User: How does a small helical protein grip a surface of strands and loops, where oily side chains mix with charges and backbone groups that need hydrogen bonds? The target is a bacterial DUF302 domain-containing protein, and the binder has 66 residues.

Target: MLAGLFHWYSPYDVAQTARQLEDALKVQGFTIFTHFDHSRAAQEVGYQMLPTVVLVFGNPKGGTPLMLAAPTLAIDLPSKILIRQDKNLTVEVFFNTMAYLKERHHLINMDKEVIDFDQKVREIIRSSLRPHHRCV

Starting binder: QPSFDELKEKAEAILVREAFAFVANLVIDSDDKEGHKSLEDIKEYAEKRDFKEAMKLLKKLFKKLN

This is the structural model for those sequences.
């Protein structure tokens, strides 16, 4: 188990997993700022990498108070979800938790806000990865 | 153009991925060391494309969790 990462397996391929997570995050009021397609970038420089996407998402209303309290947190925000295929054909989802970033940047207070944020994202991801959610 | 055997293997891989995700998500946040070991073994069979054995082990693990 990696420190600071929540972890799931997805029943869908990387592209579909990313679309479902993006849509679910938008419904819950998050902004999708961008995504990075690491396998495409690797191919452009002559390497082969199994599908690997990072979603970059957040909400300035929630993130701004955290950065005011711990300014170095800005280097690690907005929040990120990694979606990747392994050589064993499994598809994995990782979430870089705010609890871990709070510890890294020595954010002293706001425990409830951090816990609530991570639990909200955890439920969005868990819900999006249930079997039979292939509509759209 | 793929052969029918290639189509069958692809379908088996998808079924294993779907079943694995369901079962693994029951185990991943637990302290069940035997369950975690079983997941690693199943991933090894899937990497070798032995989907029959992977599914057999998945079924066995699922029964233990219920």
């Amino acid at each position: 188990m990696l420190a600071g990462l929540f972890h799931w397996y997805s029943p869908y391929d990387v592209a579909q997993t990313a679309r479902q997570l993006e849509d679910a995050l938008k419904v819950q009021g998050f902004t999708i700022f961008t995504h990075f397609d690491h396998s495409r970038a690797a191919q452009e420089v002559g390497y082969q990498m199994l599908p690997t996407v990072v979603l970059v998402f957040g909400n300035p209303k929630g993130g701004t108070p955290l950065m005011l309290a711990a300014p170095t947190l800005a280097i690690d925000l907005p929040s990120k979800i990694l979606i990747r295929q392994d050589k064993n054909l499994t598809v994995e989802v990782f979430f870089n938790t705010m609890a871990y970033l709070k510890e890294r940047h020595h954010l002293i207070n706001m425990d409830k806000e951090v816990i609530d944020f991570d639990q909200k994202v955890r439920e969005i991801i868990r819900s999006s990865l249930r079997p039979h959610h292939r509509c759209v | 153009q793929p052969s029918f055997d290639e189509l069958k293997e692809k379908a088996e891989a998808i079924l294993v991925r779907e079943a694995f995700a369901f079962v693994a998500n029951l185990v991943i946040d637990s302290d069940d060391k035997e369950g975690h070991k079983s997941l690693e073994d199943i991933k090894e069979y899937a990497e070798k494309r032995d989907f029959k054995e992977a599914m057999k082990l998945l079924k066995k693990l699922f029964k233990k969790l219920n």

Reply: It has to fit that surface while compensating polar groups for the water they lose. All structures and binding effects here are computed predictions, with no experimental measurements behind them.

User: Is the binder mutation H36Y bad news for binding?

Reply: Yes, predicted binding suffers. On helix 2, H36 has no lasting target contact, and tyrosine only grazes target M1. Binder D29 also switches its salt bridge from target R122 to R126, but neither change clearly explains the decline.

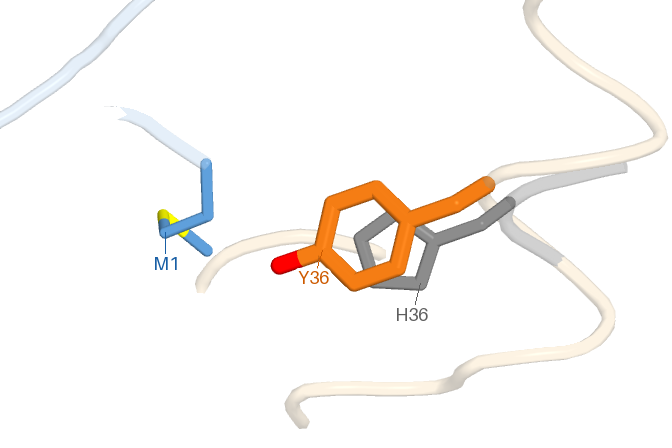
H36Y near target M1, with the old side chain gray, the new one orange and target residues blue. Each close-up shows one of several predicted models, with close polar atoms joined by dashes; the text counts only contacts that most of the models share.

User: Weaker or stronger: the binder with E47F?

Reply: Weaker, by prediction. Phenylalanine at this helix 2 position still lies against target K87 and N88, but cannot form glutamate's salt bridge with K87. The ring apparently offers too little in exchange.

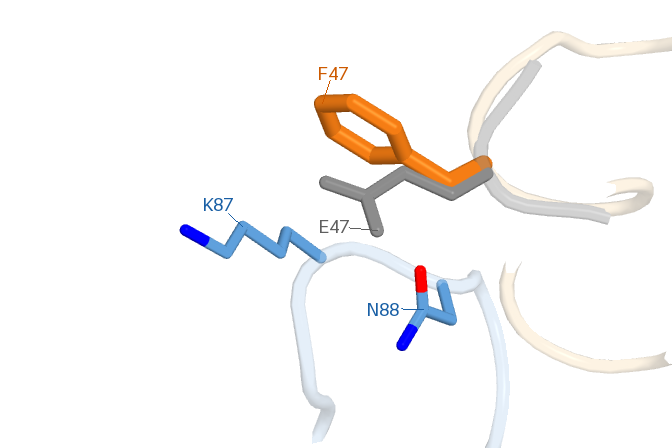
E47F with target K87 and N88.

User: Following R17N, how does the binder compare with the best design so far?

Reply: It is predicted to bind far worse. On helix 1, R17 lies along target P11, Y12 and D13 and hydrogen-bonds to the P11 backbone. Asparagine merely brushes target S10, P11, L89, T90 and V91, probably lacking the reach to replace arginine.

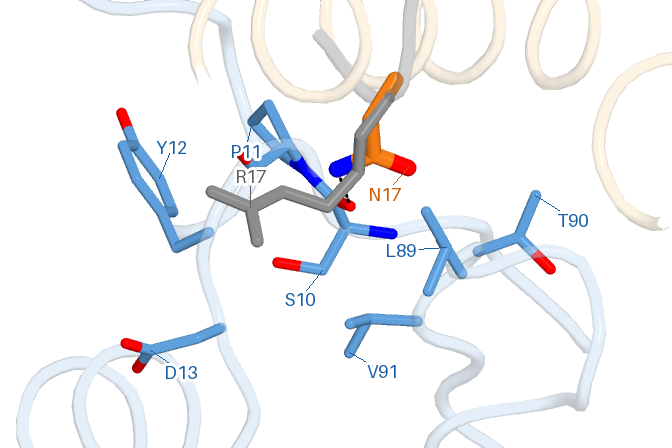
R17N with target S10 to D13 and L89 to V91.

User: Does the R17P mutant hold on more tightly?

Reply: Seemingly not; its predicted grip loosens greatly. No reliable bound arrangement emerges, so its contacts are unknown. Proline cannot supply arginine's hydrogen bond and may also distort helix 1.

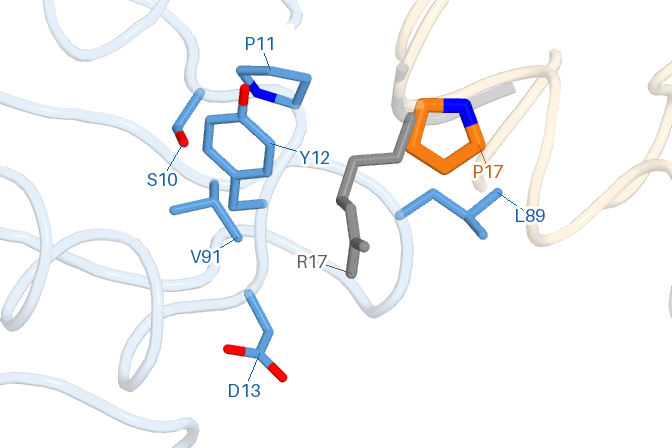
R17P with target S10 to D13, L89 and V91.

User: Is A21K bad news for binding?

Reply: Yes, predicted binding suffers badly. Binder A21, on helix 1, nestles against target Y9, S10 and P11. The mutant cannot be placed with confidence, plausibly because a long, charged lysine does not fit where a methyl group sat.

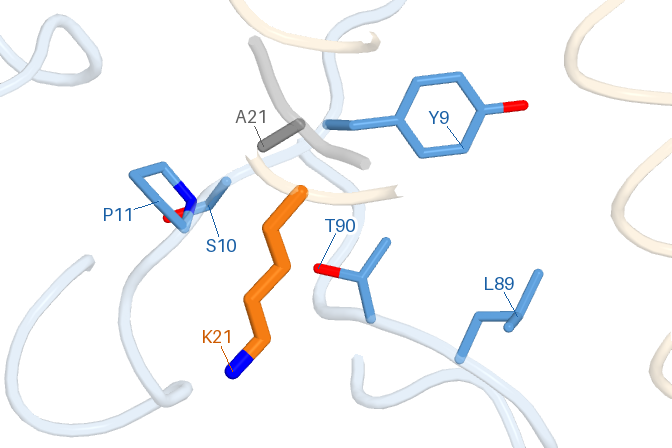
A21K with target Y9, S10, P11, L89 and T90.

User: Weaker or stronger with F20W?

Reply: Far weaker, by prediction. F20 on helix 1 rests against target Y9 and T90, whereas the mutant's placement is uncertain. Tryptophan is also aromatic, so its larger size may be the problem.

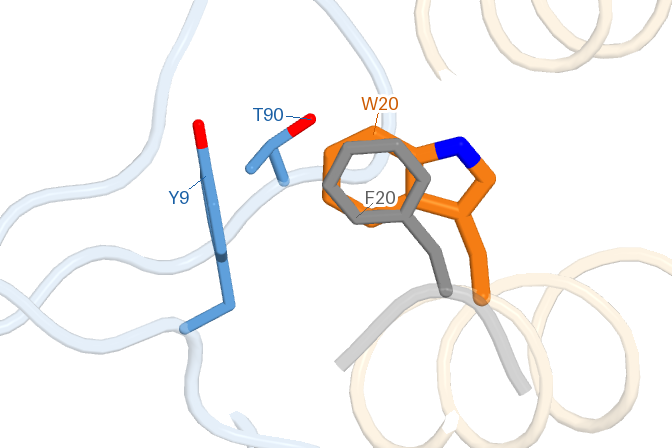
F20W with target Y9 and T90.

User: Following F4P, how does binding compare?

Reply: It is predicted to improve on the starting binder, making this the best design so far, and F4P carries forward. Neither residue steadily touches the target, though binder R17 gains contact with target V91. Proline often suits a helix's first turn, where this one sits in helix 1, so the benefit may be indirect.

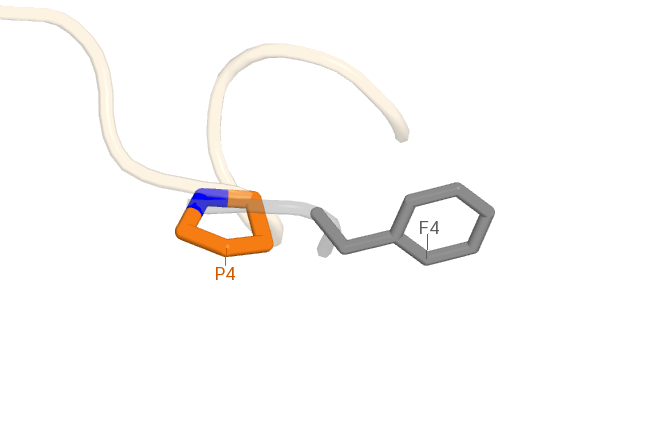
F4P, with no target residue close enough to draw.

User: Does the A24G mutant hold on more tightly?

Reply: Seemingly not; its predicted grip stays similar, and alanine is retained. Removing this helix 1 methyl group leaves only a glancing contact with target Y9. Binder N25 and K43 now settle against that tyrosine, perhaps compensating.

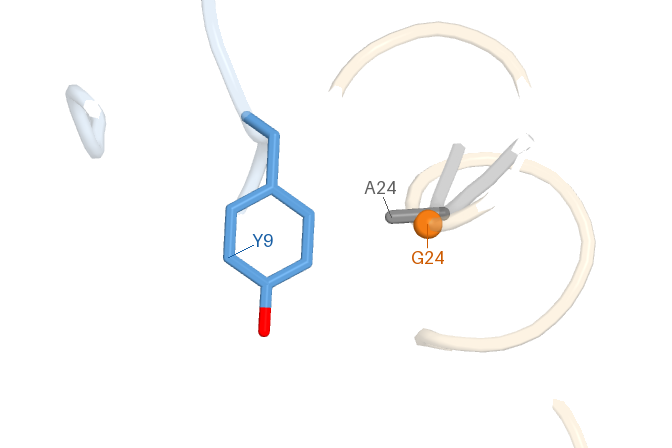
A24G with target Y9.

User: Is L15M bad news for binding?

Reply: No, the prediction is neutral, and leucine stays. Both side chains are hydrophobic, and neither makes lasting target contact from this helix 1 position, which may explain the indifference.

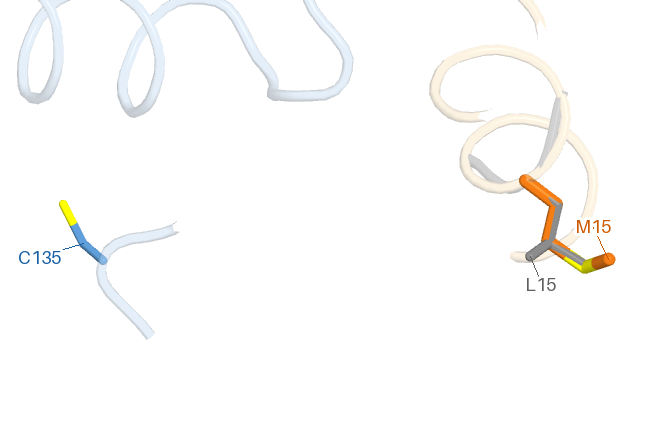
L15M with target C135.

User: Weaker or stronger: the binder with F22E?

Reply: Stronger, by prediction, so F22E joins F4P. On helix 1, phenylalanine touches target P131. Glutamate instead lies along the target's tail, R134, C135 and V136, and hydrogen-bonds to the backbone of C135 and V136. Binder E18 and A19 also gain contact with target C135, and binder V23 with target V136. The carboxylate can accept hydrogen bonds from backbone amides, which probably helps hold the tail against the helix.

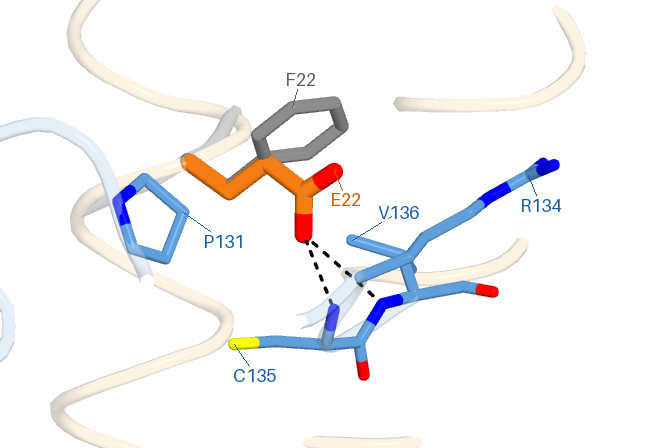
F22E with target P131, R134, C135 and V136.

User: Following N25F, how does the binder compare with the best design so far?

Reply: It is expected to bind far worse. N25 on helix 1 hydrogen-bonds to the backbone of target Y9, while phenylalanine leans on target R126, R130 and P131. Despite gains elsewhere, binder A19 loses target C135, and binder K43 and E47 lose target N88. The added contacts seemingly cannot replace a well-placed hydrogen bond and the fit around it.

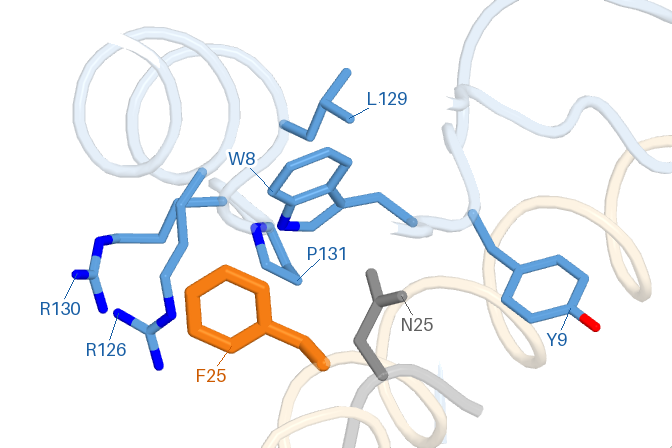
N25F with target W8, Y9, R126 and L129 to P131.

User: Does the F62Y mutant hold on more tightly?

Reply: Seemingly not; its modelled grip is about the same, so phenylalanine stays. Either ring on helix 3 meets target R134 and V136, and tyrosine adds a hydrogen bond to R134. That bond may only repay the cost of taking the hydroxyl out of water.

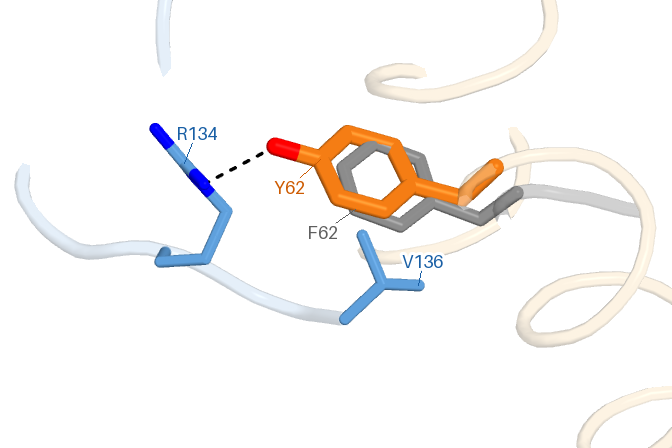
F62Y with target R134 and V136.

User: Is E18W bad news for binding?

Reply: Yes, predicted binding falls sharply. E18 on helix 1 touches target P11 and C135. Tryptophan keeps P11 but trades C135 for target Y12 and P131. Binder A19 also loses C135, and binder E22 loses its hydrogen bonds to the target backbone, suggesting that the bulky ring displaces the tail.

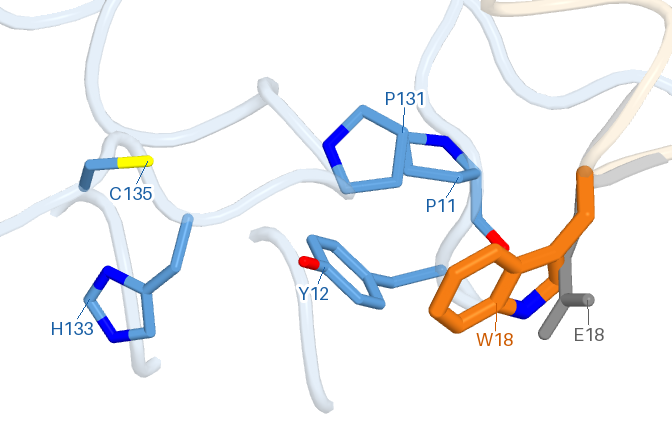
E18W with target P11, Y12, P131, H133 and C135.

User: Weaker or stronger with K59L?

Reply: Weaker, as computed. K59 on helix 3 just skims target V136, and leucine makes no lasting contact. Binder E18 and A19 lose touch with target C135, and binder E22 loses its hydrogen bond there. Lysine's charge may help position the tail, though so faint a contact leaves that uncertain.

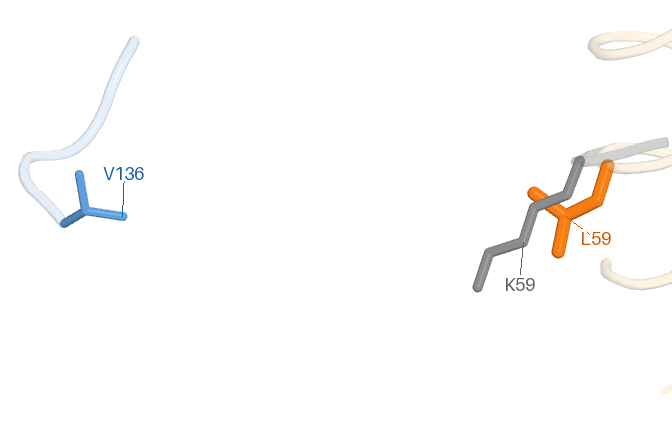
K59L with target V136.

User: Following A46M, how does binding compare?

Reply: It is predicted to be better, and A46M is kept. On helix 2, alanine touches target N88, while the longer, flexible methionine also reaches target T90, probably filling spare room. Binder N25 gains target W8 and R126, and binder D29 switches its salt bridge from target R122 to R126, but those shifts also accompany the neutral F62Y. Binder E47 loses its salt bridge to target K87, so that bridge appears dispensable here.

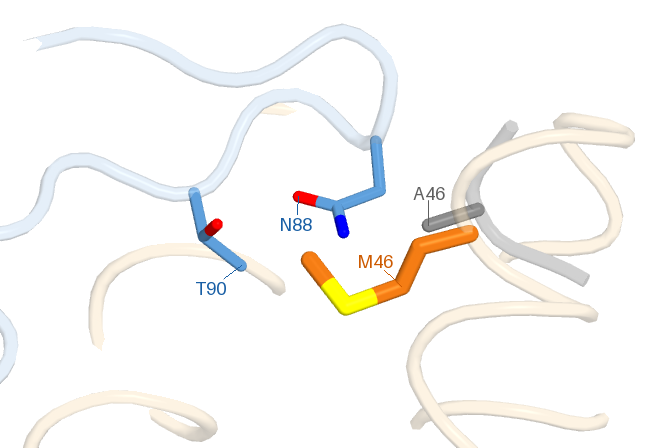
A46M with target N88 and T90.

User: Does the R17M mutant hold on more tightly?

Reply: Seemingly not; its predicted grip loosens, so arginine stays. Methionine only lightly touches target P11, Y12, L89 and V91. Its length may explain why it costs less than asparagine or proline do in the starting binder, but it cannot donate arginine's hydrogen bond to the target backbone.

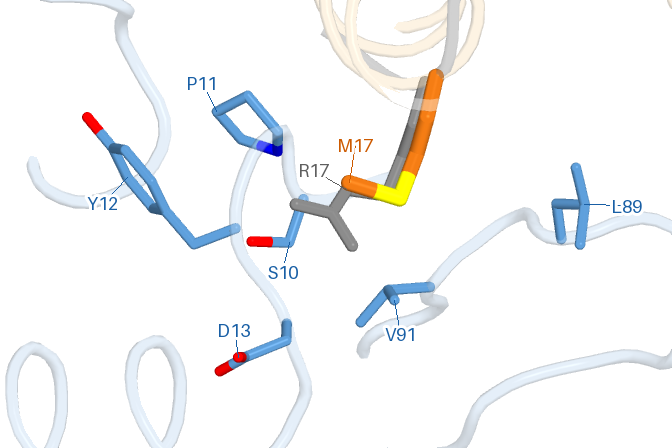
R17M with target S10 to D13, L89 and V91.

User: Which design comes out best, and what does this target want?

Reply: The best carries F4P, F22E and A46M. It is predicted to bind far better than the start, with a confidently modelled interface.

Final binder: QPSPDELKEKAEAILVREAFAEVANLVIDSDDKEGHKSLEDIKEYMEKRDFKEAMKLLKKLFKKLN

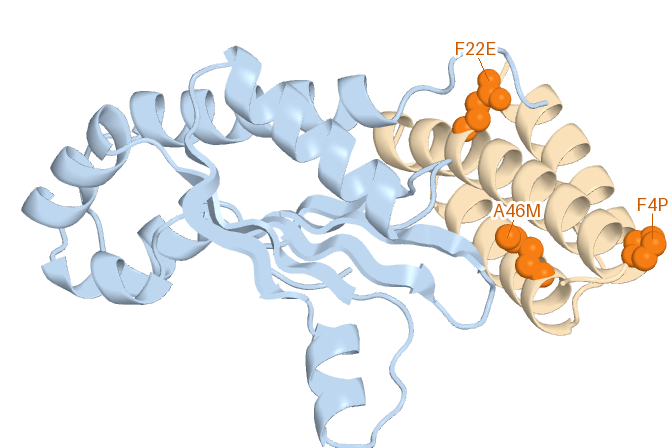
The final complex, with the target pale blue, the binder pale orange and the changed side chains as orange spheres.

The predictions favor an interface carried by binder helix 1. Polar side chains there bond to the target's backbone: binder R17 to target P11, binder N25 to target Y9, and binder E22 to target C135 and V136. Among them, binder F20 and the small A21 fit closely around target Y9, while position 24 tolerates alanine or glycine.

Elsewhere on the binder, they favor methionine at 46 against target N88 and T90, glutamate over phenylalanine at 47, and proline at 4. Beside the target's tail, they favor binder E18 and K59, with either phenylalanine or tyrosine at 62. They argue against replacing binder R17, putting tyrosine at 36, or introducing bulky side chains at 18, 20, 21 or 25.